# Nanobody design against a C40 family peptidase

The target is a C40 family peptidase from Pectinatus.

Target sequence: MQYDDLIGIPFKDGGRDKTGLDCWGLAKEIYYRKGIDLPEFNISAMATNRITDALTKNKPLWKKLNKPEEYALVVIKLVCGGWADHVGVCIDNNKFIHAYRRTGVVIDRLPKWQSHIAGFYVPGWLR

Starting nanobody, numbered sequentially along its chain: QVQLVESGGGLVQTGDSLRLSCAASGRTDSIYTMGWFRQAPGKERELVAAIKWSDGRPYYADFAKGRFTISRDNAKNMLYLRMSSLKPEDTAVYYCAALVDGYAFVEADNYDYWGQGTQVTVSS

In silico complex, binder last:
Amino acid sequence: MQYDDLIGIPFKDGGRDKTGLDCWGLAKEIYYRKGIDLPEFNISAMATNRITDALTKNKPLWKKLNKPEEYALVVIKLVCGGWADHVGVCIDNNKFIHAYRRTGVVIDRLPKWQSHIAGFYVPGWLR
Amino acid sequence: QVQLVESGGGLVQTGDSLRLSCAASGRTDSIYTMGWFRQAPGKERELVAAIKWSDGRPYYADFAKGRFTISRDNAKNMLYLRMSSLKPEDTAVYYCAALVDGYAFVEADNYDYWGQGTQVTVSS
């Protein structure tokens, strides 16, 4: 599996290397492997309701999708009914990888998180 | 504005090594990524290697892995490409490029500033 080396890396707030990653650090790593250097966001320093705003109102702008696709960000509300405060990267239309506080870096299933998903996003500046 | 000047190209034999240099001047504090591209006659420019300017993290095209090394000296605003085990198919004009706005560093069209290029010719 193309991300086998990332599985099991522990969660670390602000983490950006293989000793620890936070959710944005993991997204940055995956996108770097495809030749895209995502901007720095300090997700934990943002208000927990600000991930969607960061993706759609600040440059670079992301485009919201109606469905998952490989490499799309999945934006998640960790507390159902709360605000979008977590992000992962889709592997396909059914699975995503994320650095989750309770588990570290794992592959997880989109249907398991369906009620928590706020949306899917891809880079809008590449189109 | 950023100005880029390549040097170090030349005629070499198969198996030789060569080091390209690129001097950057102007508003170099705005550079996110520097890259080396090459263009053989009749072909499109292709990425050889890129380096993130802030932390030196490299990226290599598949053909360059294991043979080429990108590096930088931020104090001197210099970008380098060490090429070893050169082959005739490496013959091309090599360009230094700077990405100051944009995030897809593998795409030549996203680079804002370009040098004039330096010719590398590898004879058999």
């Amino acid at each position: 599996m193309q991300y086998d080396d990332l599985i099991g890396i522990p969660f670390k707030d602000g983490g950006r290397d293989k000793t620890g990653l936070d959710c944005w650090g993991l997204a940055k790593e995956i996108y770097y492997r495809k030749g895209i250097d995502l901007p720095e966001f300090n997700i934990s320093a943002m208000a927990t309701n600000r991930i969607t705003d960061a993706l759609t109102k600040n440059k670079p702008l992301w485009k919201k999708l109606n469905k998952p696709e490989e490499y799309a960000l999945v934006v998640i509300k960790l507390v159902c009914g709360g605000w979008a405060d977590h992000v992962g990267v889709c592997i396909d239309n059914n699975k995503f990888i994320h650095a989750y506080r309770r588990t570290g870096v794992v592959i997880d299933r989109l249907p398991k998180w369906q009620s928590h998903i706020a949306g899917f996003y891809v880079p809008g500046w590449l189109r | 504005q950023v100005q880029l000047v390549e040097s170090g190209g030349g005629l070499v034999q198969t198996g030789d090594s060569l080091r390209l240099s690129c001097a950057a001047s102007g508003r170099t504090d705005s550079i996110y990524t520097m890259g080396w591209f090459r263009q053989a006659p009749g072909k499109e420019r292709e990425l050889v290697a890129a380096i993130k300017w802030s932390d030196g993290r490299p990226y290599y095209a598949d053909f360059a892995k294991g043979r080429f090394t990108i590096s930088r000296d931020n104090a001197k605003n210099m970008l380098y490409l060490r090429m070893s085990s050169l082959k005739p198919e490496d013959t091309a004009v090599y360009y230094c490029a700077a990405l100051v706005d944009g995030y897809a560093f593998v795409e030549a069209d996203n680079y804002d500033y370009w040098g004039q290029g330096t010719q590398v010719t590898v004879s058999s």

All the structures and outcomes that follow are computed predictions, and none has been checked at the bench.

## CDR2 at the target helix, CDR3 at the adjoining loop

The first variant makes the change Y59W in the binder's CDR2, and it ranks better than the start. Tyrosine only grazes target Y32, R33 and G35, whereas tryptophan lies against Y32 and R33 and hydrogen-bonds to the R33 backbone. The larger ring probably spans a gap to the helix. This design becomes the current lead.

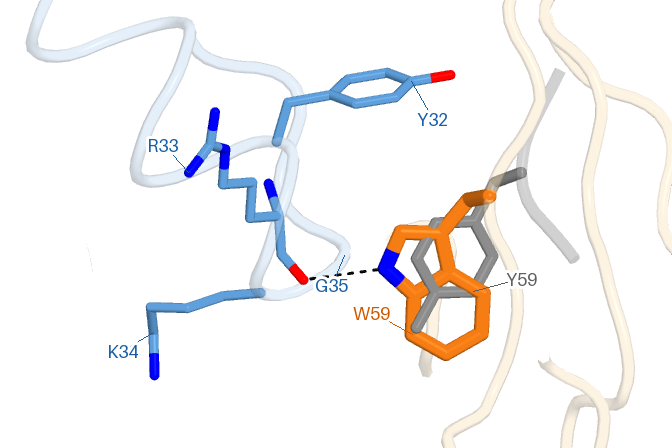
Y59W, with the old side chain in gray, the new one in orange, and target Y32, R33, K34 and G35 in blue. In every panel, a dashed line is a polar contact in that particular model; the discussion ignores those that don't recur across predictions.

F105N, in CDR3, has a strongly negative predicted effect. In the lead, F105 nestles against target Y32, G35, I36 and D37, where the helix gives way to a loop, and its backbone hydrogen-bonds to that of G35. With asparagine, the binder cannot be placed reliably. A small polar amide is presumably a poor substitute for that broad nonpolar ring.

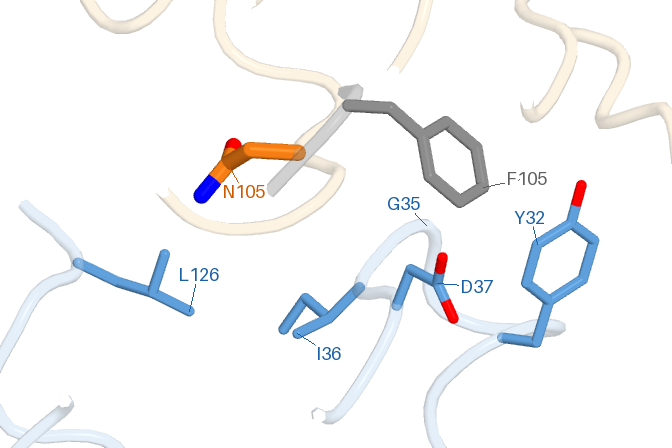
F105N beside target Y32, G35, I36, D37 and L126.

Together, R57E, P58F and D109Y rank far worse than the lead. Binder R57 forms a salt bridge with target E29 and both packs and hydrogen-bonds with target Y32, which P58 only brushes. Binder D109 pairs with target R127. The variant has no dependable pose. A glutamate facing E29 could be repelled, but the three changes cannot be separated.

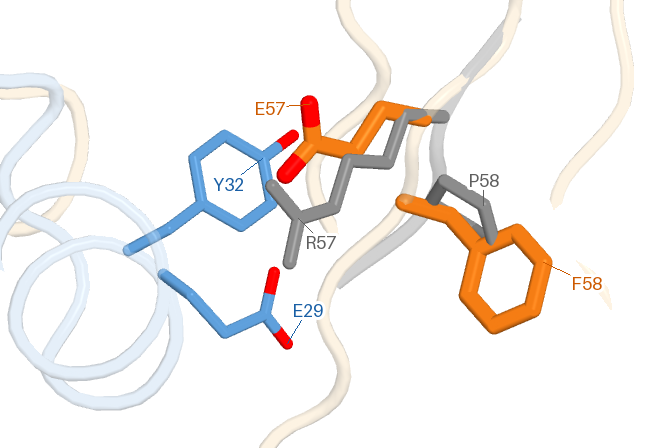
R57E and P58F near target E29 and Y32, with the variant superposed on the earlier design's pose.

With F105W, the predicted effect is strongly negative. Phenylalanine's fit against target Y32 and the G35–D37 loop gives way to an uncertain placement of the whole binder. Tryptophan is also aromatic, so the site appears to care about size and shape as well.

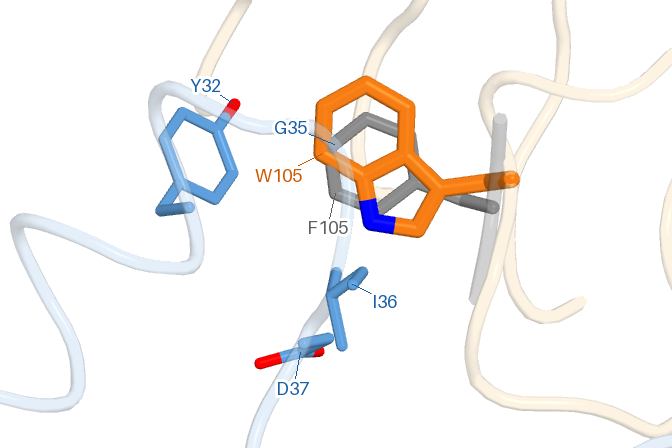
F105W with target Y32, G35, I36 and D37.

Pairing Y103T with F105V ranks far worse. In the lead, binder Y103 makes a main-chain hydrogen bond with target D37 and rests on target P39, P60 and W125. The variant replaces both this ring and that of F105 with short, branched side chains, and no convincing complex emerges. Lost packing is a plausible cause at either position.

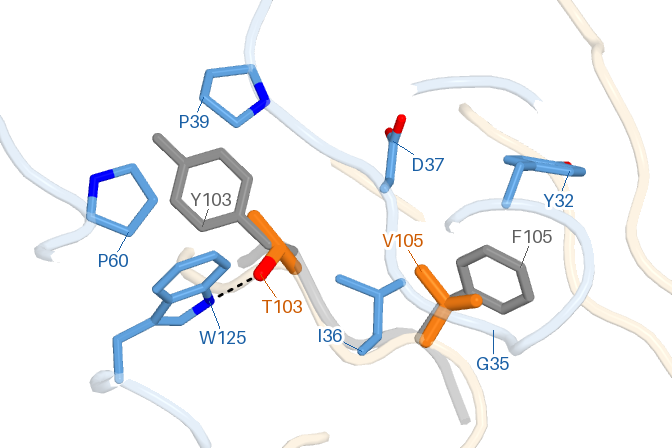
Y103T and F105V among target Y32, G35, I36, D37, P39, P60 and W125.

Y103L alone ranks about level with the lead. Leucine keeps the main-chain bond to target D37 and the packing on P60 and W125, giving up P39. A sizeable hydrophobic side chain seems sufficient for this proline and tryptophan surface. The lead retains tyrosine.

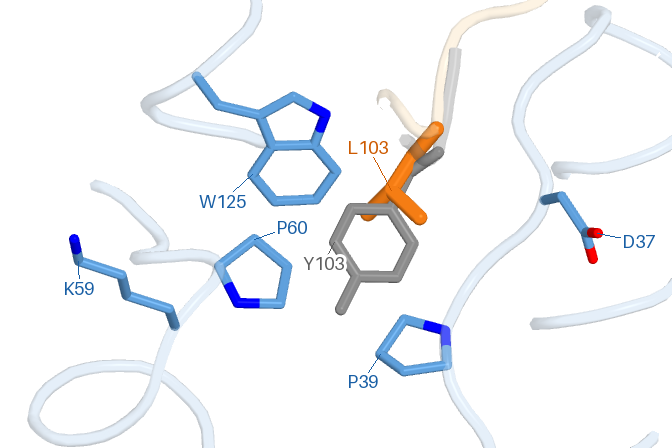
Y103L near target D37, P39, P60 and W125.

For W59Y, F105R and V106T combined, the predicted effect is strongly negative. Binder V106 normally touches target G35 and bonds to it backbone to backbone, but this variant's contacts cannot be read with confidence. It undoes the favorable tryptophan, puts a charge where the F105 ring sat and makes position 106 more polar, and any of these may contribute.

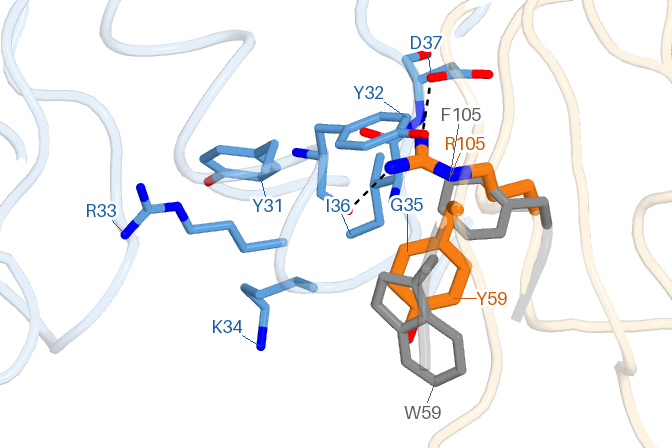
F105R and W59Y along target Y31 through D37.

The variant carrying Y103L and F105Y ranks far worse. It yields no trustworthy pose against the target's G35–D37 loop, which both positions hold in the lead. Because Y103L alone is neutral, suspicion falls on F105Y. Tyrosine adds only a hydroxyl, suggesting that the tip of the ring has little spare room or no partner for a polar group.

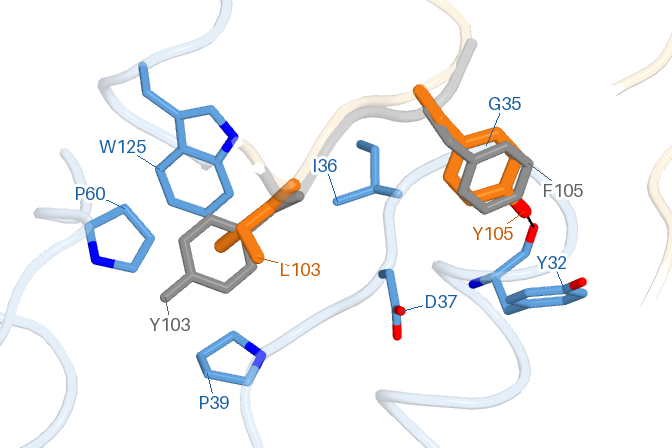
Y103L and F105Y with target Y32, G35, I36, D37, P39, P60 and W125.

R57L with Y103F gives a large negative predicted effect. Leucine cannot reproduce the R57 salt bridge to target E29, while phenylalanine keeps a ring for target P39, P60 and W125. Since position 103 tolerates leucine, losing the arginine is the likelier cause, though the pose is unresolved and R57L is not tested alone.

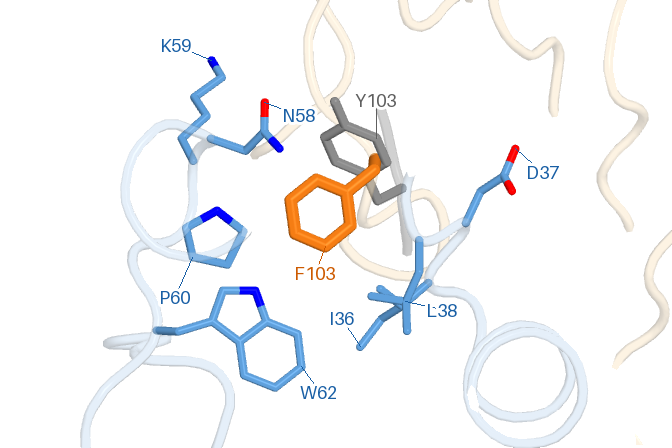
Y103F near target I36, D37, K59, P60 and W62.

Introducing A104I and F105I makes the design rank far worse. In the lead, binder A104 only skims target G35, I36 and W125, beside the closely packed F105. The variant finds no reliable placement. Losing phenylalanine could account for that, so we learn little about position 104.

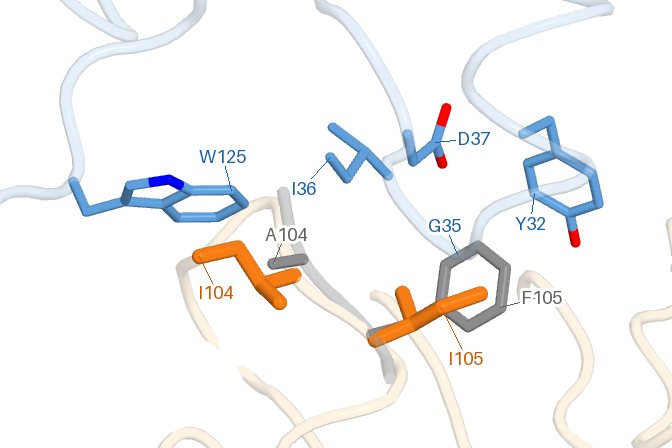
A104I and F105I beside target Y32, G35, I36, D37 and W125.

V106A is essentially neutral. Alanine preserves both the packing and the backbone hydrogen bond with target G35, and binder Y103 gains contact with target D37. Position 106 seems to work mainly through its main chain, with little need for valine's extra bulk. The change is not carried forward.

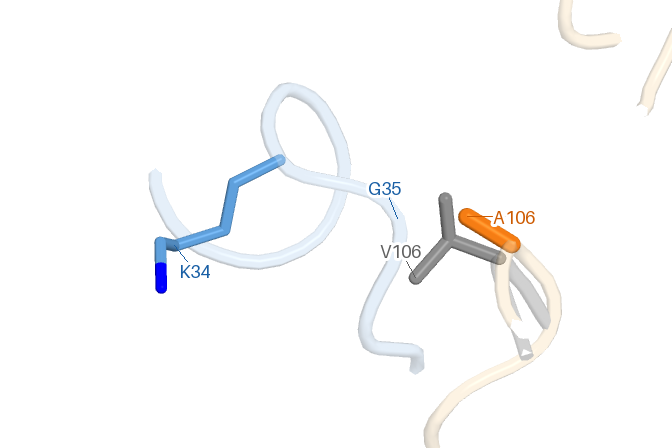
V106A next to target K34 and G35.

The single change F105M ranks far worse. Methionine is hydrophobic and flexible, yet no credible pose replaces phenylalanine's contacts with target Y32 and the adjoining loop. Hydrophobicity alone is apparently insufficient, and the flat, rigid ring probably matters.

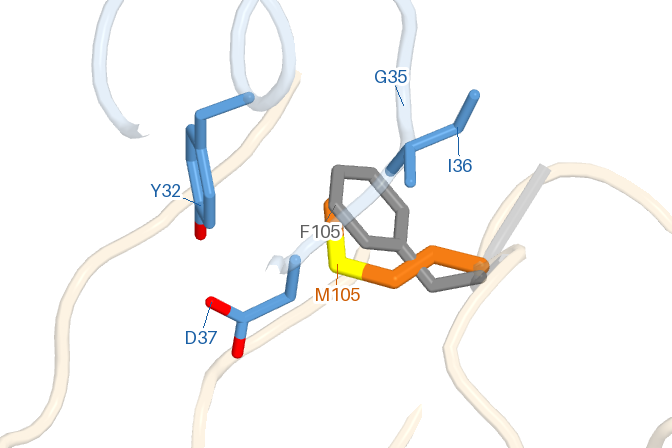
F105M with target Y32, G35, I36 and D37.

The predicted effect of W59E plus A104L is strongly negative. Glutamate removes the indole that covers target Y32 and R33 and bonds to the R33 backbone, while leucine adds bulk where alanine hardly reaches the target. The complex is too uncertain to show which matters more.

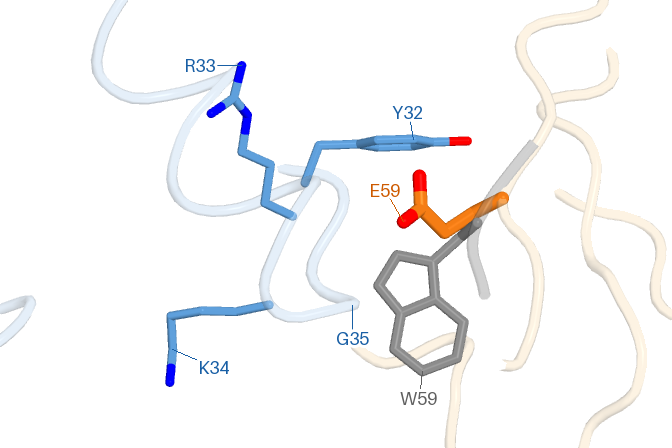
W59E beside target Y32, R33, K34 and G35.

## CDR3 and the target's C-terminal residues

A104R together with D109G ranks far better. Where alanine made only glancing contact, R104 lies along target I36, L126 and R127, hydrogen-bonds to the W125 backbone and pairs its main chain with that of R127. G109 gives up the aspartate's salt bridge to R127, but binder D101 and Y103 gain backbone hydrogen bonds to that residue, and Y103 also packs against it.

Arginine's long aliphatic stem and hydrogen-bonding tip should suit an exposed stretch of backbone, and removing D109 may free target R127 to settle against CDR3. Neither change is isolated, and both pass into the current lead.

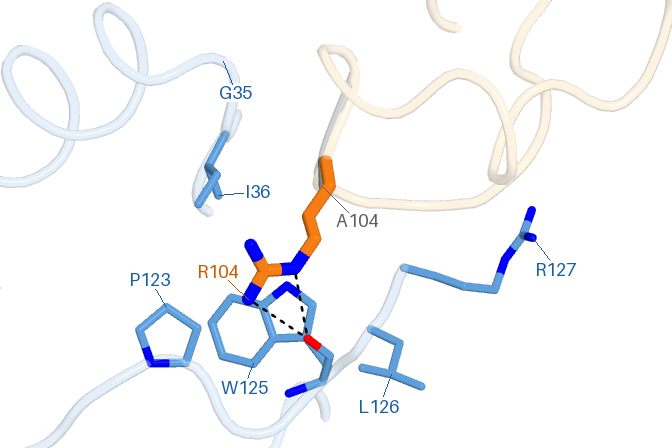
A104R among target G35, I36, P123, W125, L126 and R127.

The binder changes Y32K, D55N and E107R have a positive predicted effect. In CDR1, the binder's own Y32 had packed and hydrogen-bonded with target D37, and lysine makes no lasting contact. Position 55 in CDR2 has none before or after. R107, unlike the glutamate, reaches the backbone of target L126 with a hydrogen bond. Meanwhile, binder K52 comes close to the like-charged target K28.

The new bond may help outweigh these apparent costs, but the gain belongs to the set. All three changes join the current lead.

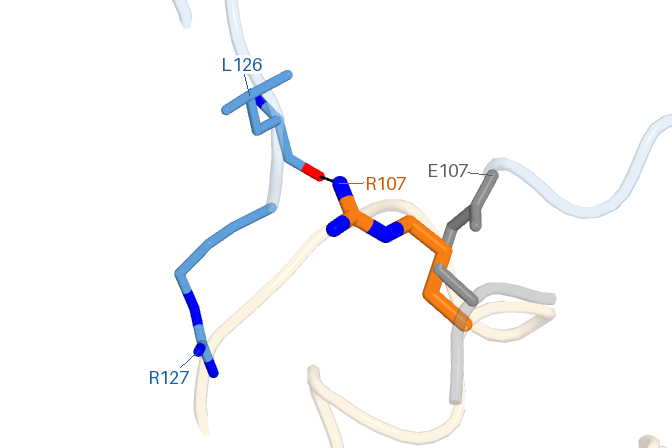
E107R beside target L126 and R127.

With K52N and R104I, the ranking is about unchanged. N52 trades lysine's salt bridge and packing with target D37 for a hydrogen bond, and removes the positive charge near target K28. I104 contacts target I36, W125 and R127 without arginine's hydrogen bonds, and binder V106 loses its backbone bond to target G35. Gains and losses may cancel, or nonpolar packing may be much of what position 104 supplies. The lead keeps K52 and R104.

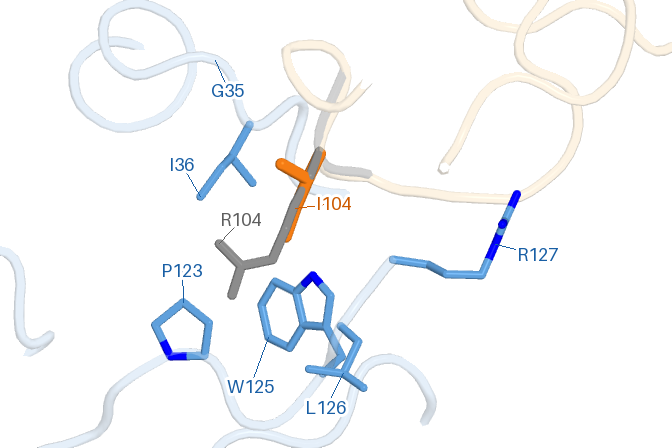
R104I among target G35, I36, P123, W125, L126 and R127.

## Around target Y32 and the helix–loop junction

A variant with R57K, D101R and F105L ranks far worse. It alters the binder's salt-bridge partner for target E29, a residue hydrogen-bonded to target R127, and the ring at the junction, and its pose cannot be assigned with confidence. The result fits the sensitivity of position 105, although the other changes may share responsibility.

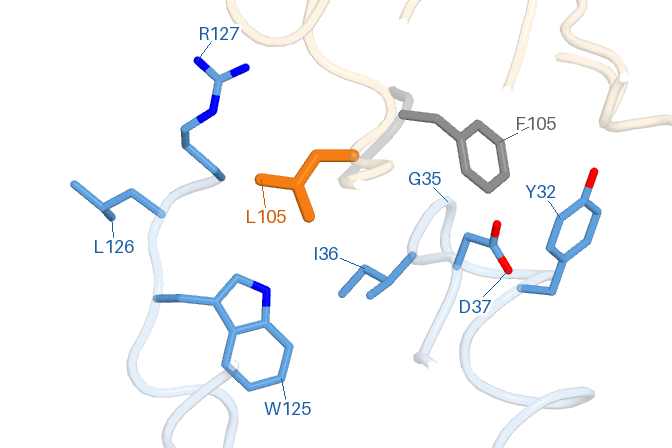
F105L near target Y32, G35–D37 and W125–R127, with the variant superposed on the earlier design's pose.

For R57K with F105M, the predicted effect is strongly negative. Neither new residue keeps a steady hold on the target, so their contacts with target E29, Y32 and the G35–D37 loop disappear. Binder R104 also loses its packing on target I36 and L126 and its main-chain bond to R127. F105M alone was already very costly, and the added C-terminal contacts do not appear to rescue it. The separate effect of R57K remains unknown.

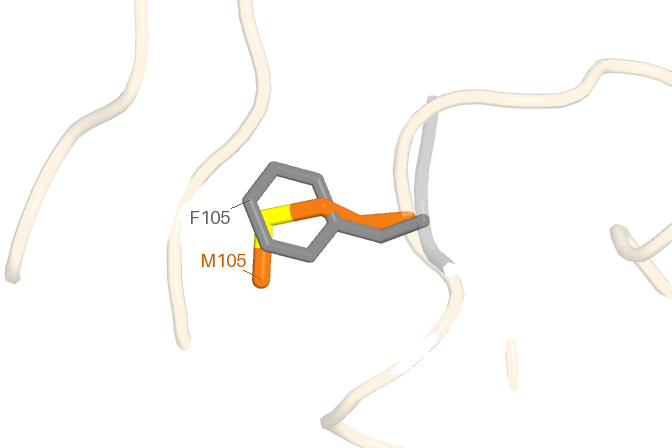
F105M, with the old binder superposed on the new pose and no target residue near enough to draw.

## The whole interface

The best design carries Y32K, D55N, Y59W, A104R, E107R and D109G. It ranks far better than the start, and its interface is predicted with confidence.

Final sequence: QVQLVESGGGLVQTGDSLRLSCAASGRTDSIKTMGWFRQAPGKERELVAAIKWSNGRPWYADFAKGRFTISRDNAKNMLYLRMSSLKPEDTAVYYCAALVDGYRFVRAGNYDYWGQGTQVTVSS

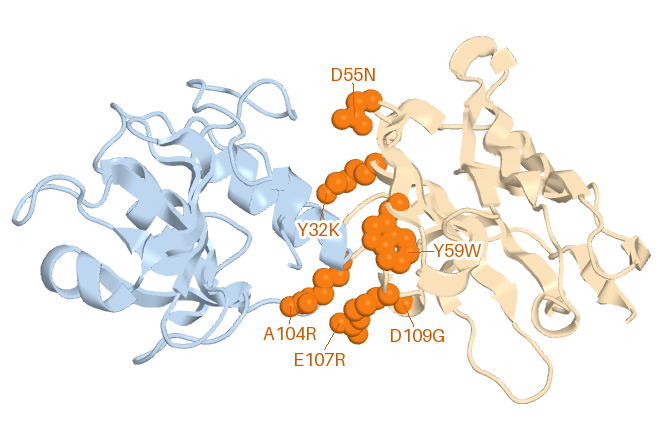
The final complex, with the target in pale blue, the binder in pale orange and the side chains that differ from the start as orange spheres.

Above all, the predictions favor phenylalanine at binder position 105, against target Y32 and G35–D37. Every variant that replaces it ranks far worse, even with another aromatic or hydrophobic residue. Along the target helix, they favor tryptophan at 59 for its broad face and its hydrogen bonding to the backbone. Arginine at 57, opposite target E29, looks worth keeping, though it is only ever changed alongside other residues.

At the target's W125–R127 end, the favored arrangement combines binder R104 with G109, offering a long side chain that can both pack and bond to backbone. Isoleucine at 104 is tolerated alongside K52N. Binder R107 reaches target L126, while binder D101, Y103, N110 and D112 gather around target R127, with D112 supplying a salt bridge.

There is more freedom elsewhere: position 103 accepts tyrosine or leucine against target P60 and W125, and 106 accepts valine or alanine. The predictions argue against disturbing F105, and against combinations that strip the helix of its tryptophan or arginine partner. They favor building outward from that core with packing and hydrogen bonds to the target's exposed backbone.